Engineer: How does a small helical protein grip a surface where greasy side chains sit among charged ones? That is the problem at this site on a putative chorismate pyruvate-lyase from Methylopumilus, and our starting point is a 63-residue minibinder.

Target: MSWLLSPPVQGNKLSWLMEEGSLTERLKKEFDDVKVEVVYEGAYLLDKSFYMREVFLKSNDSPKVFARTLVKKEDLQEVWSSLKNLGDQSLATILFNSPEIKKISVFYKELFLDDSIFAHINALSPIHQKSLWARRSSWEKQGTYLELLEIFL

Starting binder: MSDKELLYDLIEEEEDVTKVVDPKAYEEKKEEFEELKEILKKYGVGSGPEERQKVLKEWKERH

Analyst: It has to cover the nonpolar groups while leaving the polar ones with suitable partners. Every structure and binding effect discussed here is computed, not measured. Each trial is compared with the reference, the best design up to that point.

Engineer: What does L10A do in the binder's first helix?

Analyst: It is predicted to bind more weakly. Leu10 rests against the target's Leu46 and Ser116, and the alanine variant has no reliable pose. A methyl group is probably too short to fill that space.

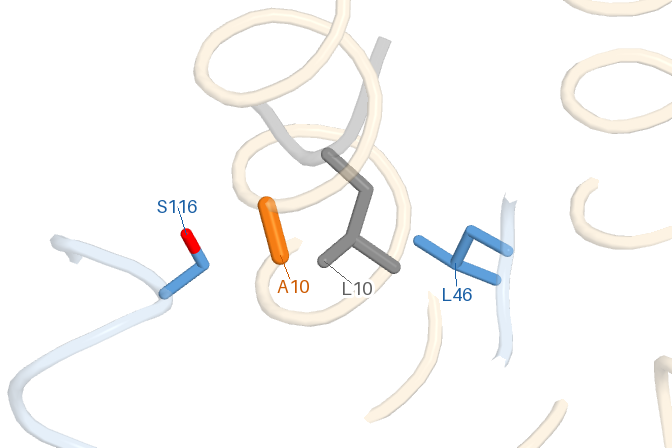
L10A near target Leu46 and Ser116, with the old side chain gray, the new one orange and target residues blue. Throughout, dashed lines are the polar contacts of just the one model drawn; only those that persist from model to model count as bonds in the text.

Engineer: And P23L, in the second helix?

Analyst: Computed binding goes down. Pro23 lies against the target's Tyr145. With leucine the placement is uncertain, so the cost could come from losing either that fit or proline's backbone rigidity.

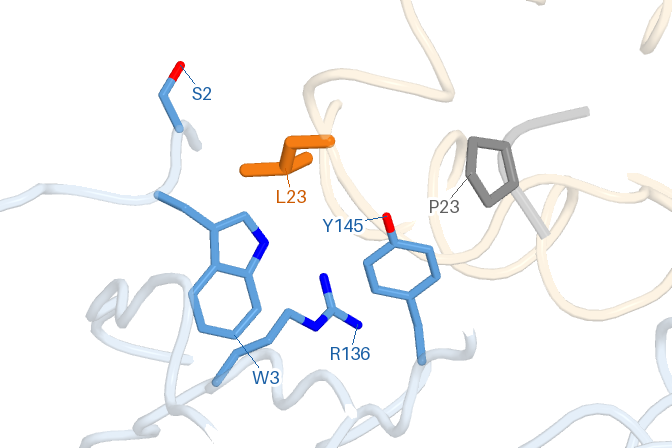
P23L laid onto the earlier design's pose, near target Trp3, Arg136 and Tyr145.

Engineer: What about V17L, back in the first helix?

Analyst: The calculation disfavors it. Val17 nestles among the target's Tyr44, Phe50 and Leu70, while the leucine variant cannot be placed with confidence. Leucine is also hydrophobic, which suggests that size or shape matters here.

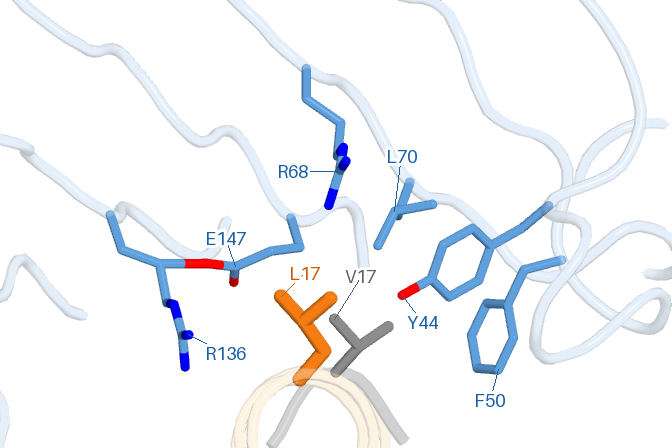
V17L with target Tyr44, Phe50 and Leu70.

Engineer: How does E14L fare?

Analyst: It is predicted to bind more tightly and becomes the reference. Glu14 touches the target's Leu46 but puts a negative charge near its Asp47. Leucine keeps the packing and removes the likely repulsion, although the binder's Trp59 loses contact with Leu46.

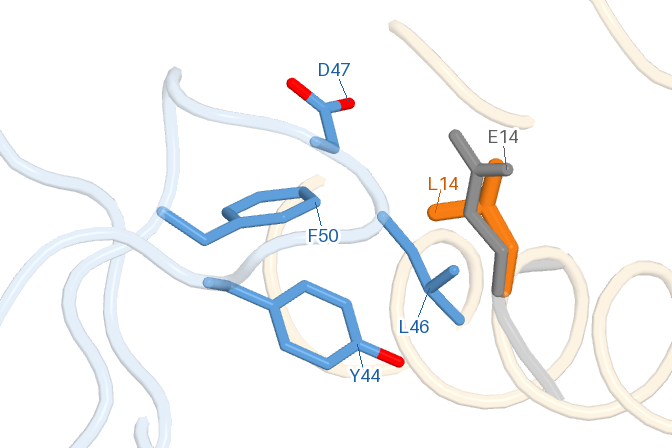
E14L beside target Leu46 and Asp47.

Engineer: What happens with M1Q, D16S and P23L together?

Analyst: Predicted binding is greatly reduced, and no dependable pose emerges. In the reference, Met1 touches the target's Asp114, Asp16 forms a salt bridge with its Arg136, and Pro23 meets its Tyr145. P23L is disfavored alone on the starting design, but this trial cannot apportion the loss.

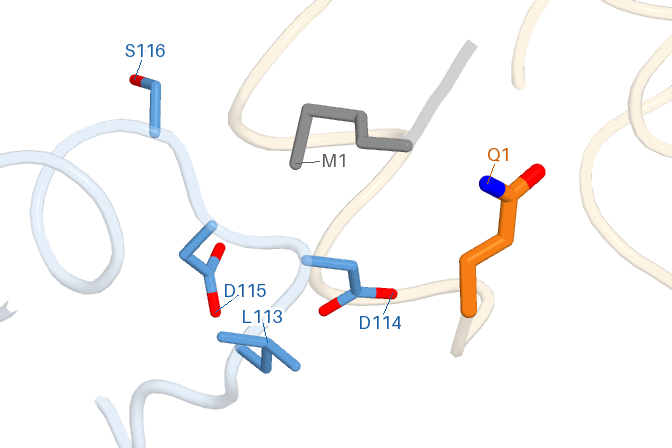
M1Q laid onto the earlier design's pose, near target Asp114, Asp115 and Ser116.

Engineer: And D9Q, in the first helix?

Analyst: Computed binding goes up, so Gln9 is carried forward. Asp9 hydrogen-bonds to the side chain and backbone of the target's Ser116, but sits near the like charge of Asp115. Neutral glutamine keeps those bonds and also reaches the backbone of Asp114, plausibly because its longer amide can donate a hydrogen bond.

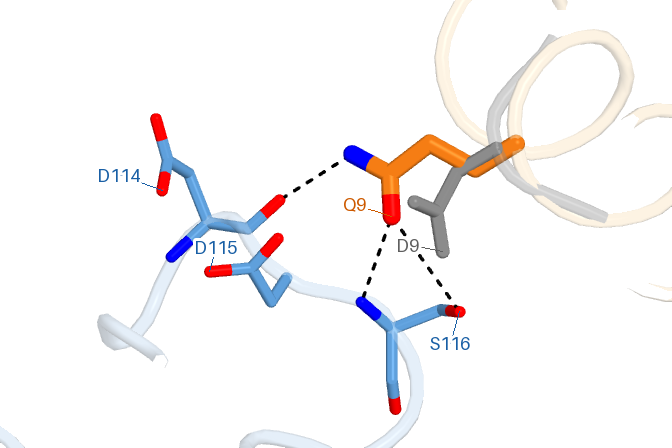
D9Q with target Asp114, Asp115 and Ser116.

Engineer: What does V17W do?

Analyst: It is predicted to bind far worse. Tryptophan keeps valine's contact with the target's Leu70 and reaches Leu149, but gives up Tyr44 and Phe50, which the binder's Leu14 now touches. Gln9 also loses its bond to the target's Ser116 side chain. The bulky ring seems to shift how the helix sits.

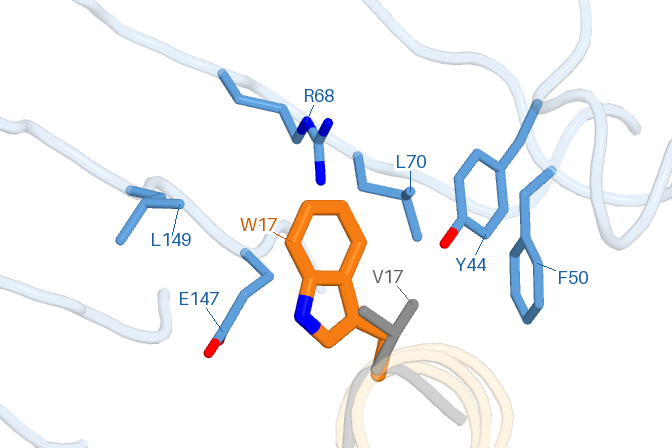
V17W among target Tyr44, Phe50, Leu70 and Leu149.

Engineer: How about L14H?

Analyst: The calculation favors it, making this the reference. Leucine only rests on the target's Leu46 and Asp47, whereas histidine also hydrogen-bonds to the Leu46 backbone and to Asp47. Further off, the binder's Glu58 and Trp59 meet the target's Leu45, and His63 bonds to its His120. The gain may therefore extend beyond position 14.

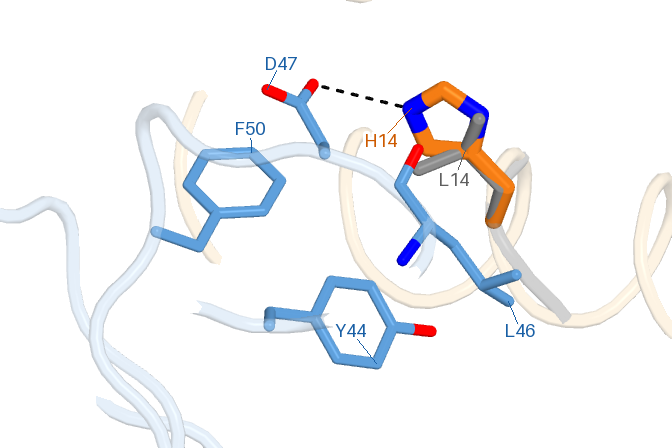
L14H beside target Leu46 and Asp47.

Engineer: What if Q9D restores the aspartate?

Analyst: Predicted binding is reduced. Aspartate still bonds to the target's Ser116, but loses the Asp114 backbone and brings negative charge back beside Asp115. The binder's Glu13 also trades its bond to the target's Tyr44 for a salt bridge with Arg136, close to the acidic Glu147.

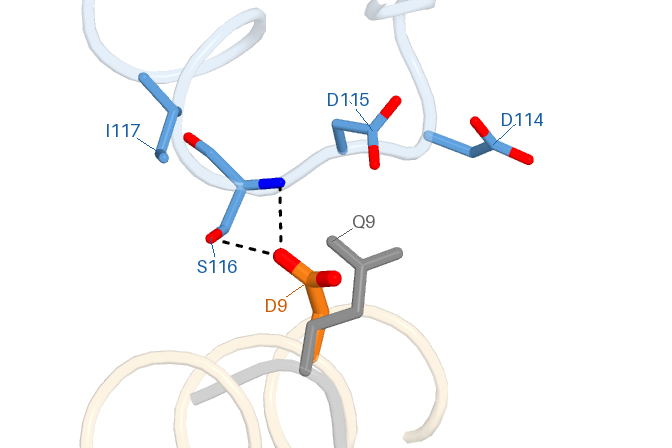
Q9D with target Asp114, Asp115 and Ser116.

Engineer: And Q9V?

Analyst: Computed binding goes down sharply. Valine only grazes the target's Asp114 and Ser116, and its side chain cannot make glutamine's hydrogen bonds. The binder's Glu13 picks up a bond to Ser116, but His14 loses the target's Leu46 backbone, and Glu58 and Trp59 leave Leu45.

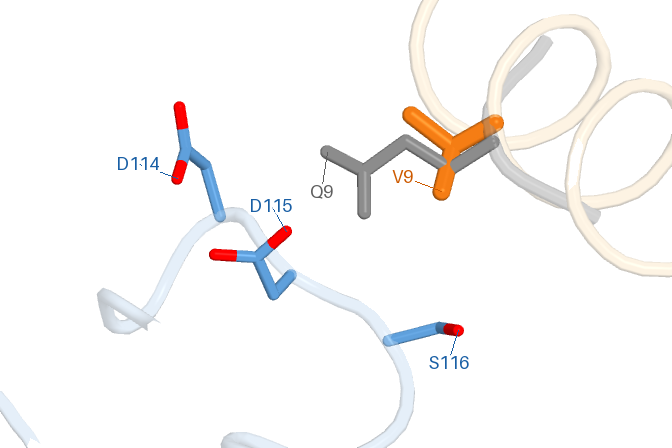
Q9V near target Asp114 and Ser116.

Engineer: What comes of E13P?

Analyst: That variant is predicted to bind much more weakly and has no trustworthy pose. Glu13 hydrogen-bonds to the target's Tyr44, touches Leu46 and forms a salt bridge with Arg68. Proline has no carboxylate and lacks the backbone NH that a helix uses, so both the contacts and the helix may suffer.

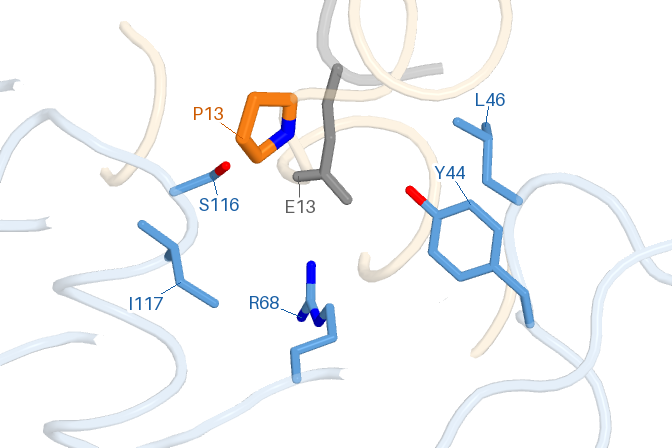
E13P with target Tyr44, Leu46 and Arg68.

Engineer: How does Q9M compare?

Analyst: It is strongly disfavored by the calculation. Methionine lies against the target's Asp115 and Ser116 without glutamine's hydrogen bonds, and the same contacts elsewhere disappear as with valine. Since methionine has comparable reach, glutamine's advantage probably lies in its polar tip.

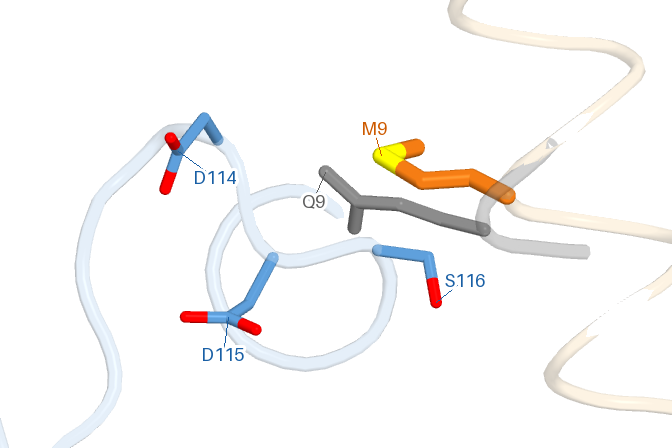
Q9M beside target Asp115 and Ser116.

Engineer: What about H14K, V21L and G48I together?

Analyst: Predicted binding is improved, and all three enter the reference. Lys14 keeps histidine's packing and its bond to the target's Leu46 backbone. It loses the bond to Asp47, though its positive charge may suit that neighbor.

At position 21, leucine retains valine's contacts with the target's Phe50, Leu70 and Val71, leaves Lys72, and adds Tyr145, Leu146 and Glu147. The binder's Thr18 and Asp22 come off Phe50, and its loop position 48 has no lasting target contact before or after. No single mutation can be given the credit.

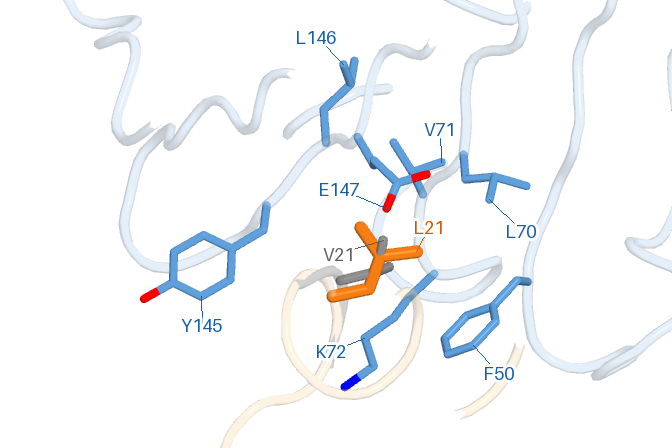
V21L among target Phe50, Leu70, Val71, Tyr145, Leu146 and Glu147.

Engineer: And the combination of L10R, V55T and E58Q?

Analyst: It is predicted to bind much worse. Arg10 still touches the target's Leu46, but puts a charge beside that nonpolar side chain. In the third helix, Thr55 loses valine's contact with Leu46, and Gln58 loses glutamate's with Leu45. Trp59 and His63 shed target contacts too, suggesting that this end of the binder lifts away, though the responsible mutation is unclear.

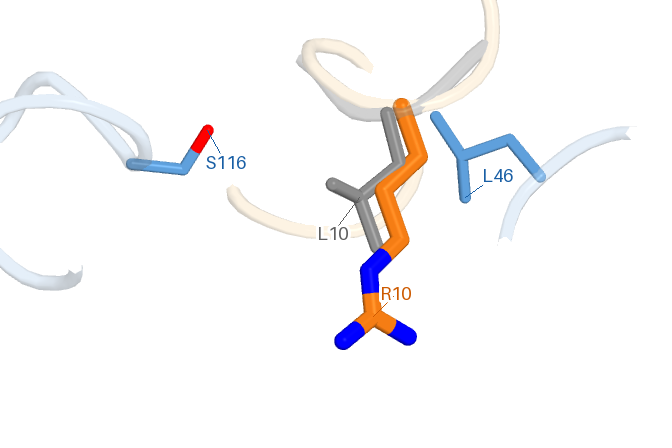
L10R near target Leu46 and Ser116.

Engineer: What does K14M do?

Analyst: Computed binding falls. Methionine still rests on the target's Leu46, but loses lysine's backbone hydrogen bond and its contact with Asp47. As with leucine against histidine, packing alone seems to offer less than packing plus a donor.

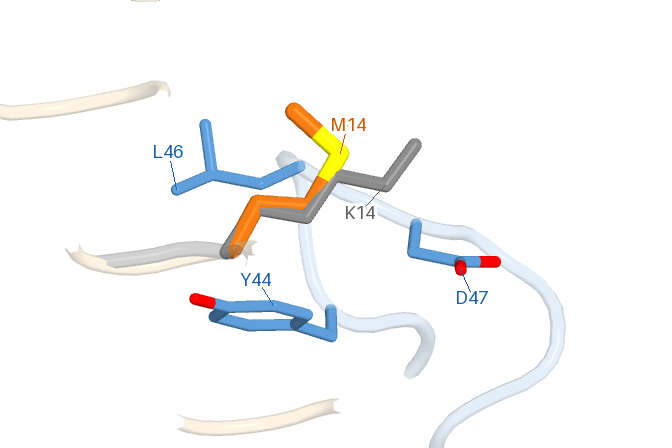
K14M beside target Leu46 and Asp47.

Engineer: And L6I, in the first helix?

Analyst: Predicted binding is essentially unchanged, and the reference keeps Leu6. Leucine only brushes the target's Ser116 and isoleucine makes no persistent contact, so there is probably little at stake in this swap.

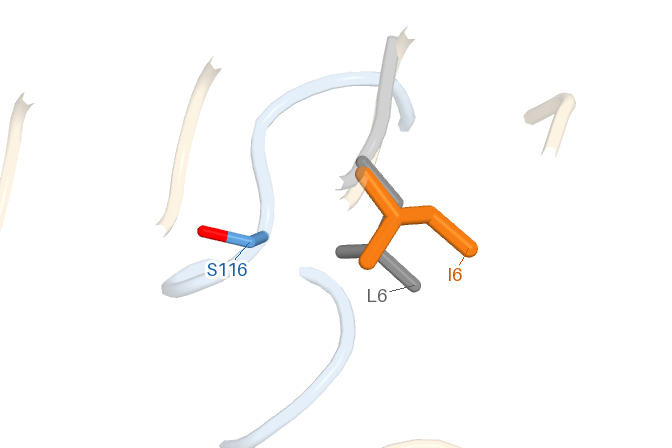
L6I near target Ser116.

Engineer: How do E13L, D16W and V20Y fare together?

Analyst: The calculation disfavors them heavily and finds no convincing pose. They remove the carboxylates that pair with the target's Arg68 and Arg136, and put a large ring where Val20 meets its Glu147. Lost salt bridges and crowding are both plausible, but cannot be separated here.

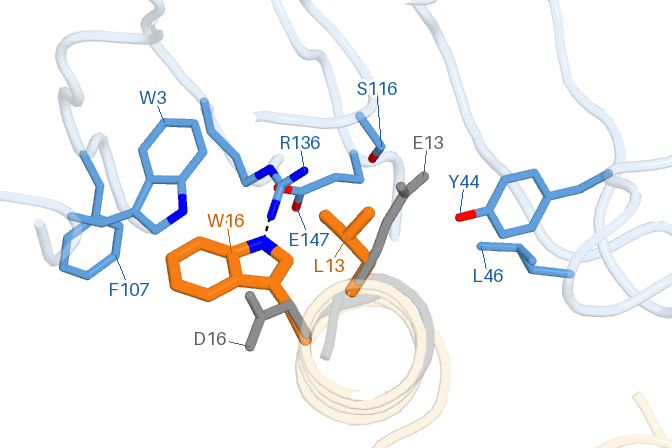
E13L and D16W with target Tyr44, Leu46, Arg136 and Glu147.

Engineer: Which design comes out best overall?

Analyst: The one carrying D9Q, E14K, V21L and G48I relative to the start. It is predicted to bind far better than the starting design, with a confidently modelled interface.

Final binder: MSDKELLYQLIEEKEDVTKVLDPKAYEEKKEEFEELKEILKKYGVGSIPEERQKVLKEWKERH

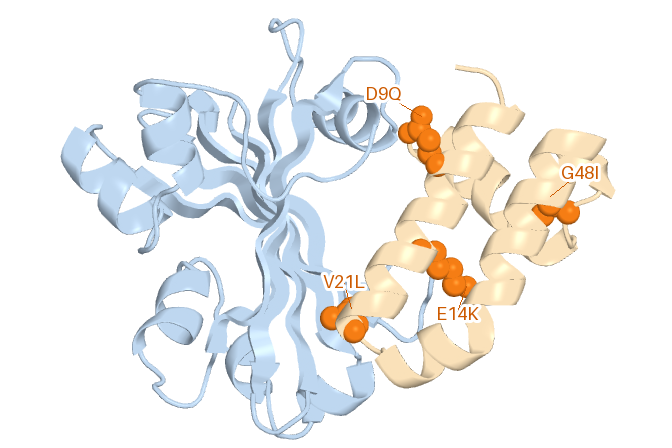
The final complex, with the target pale blue, the binder pale orange and side chains that differ from the start as orange spheres.

Engineer: So what does this target want from a binder?

Analyst: The predictions favor a first helix that combines fitted nonpolar side chains with hydrogen-bond donors. Binder position 9 does best with glutamine, bonding to the target's Asp114 backbone and Ser116. Position 14 suits histidine or lysine, which cover the target's Leu46 and bond to its backbone. Leucine at position 10 also covers Leu46, and compact valine at 17 fits among Tyr44, Phe50 and Leu70.

The best design also has Glu13 and Asp16 facing the target's Arg68 and Arg136, Pro23 on its Tyr145, Leu21 spanning Phe50 to Glu147, and the third helix against Leu45 and Leu46. Support for Asp16, Leu21 and the third helix is less direct, since they change only in combinations.

The calculations argue against acids at binder positions 9 and 14, which face target aspartates, and against purely nonpolar replacements for the donors there. They also disfavor shrinking Leu10 to alanine, enlarging Val17, swapping Pro23 for leucine, and putting proline at position 13.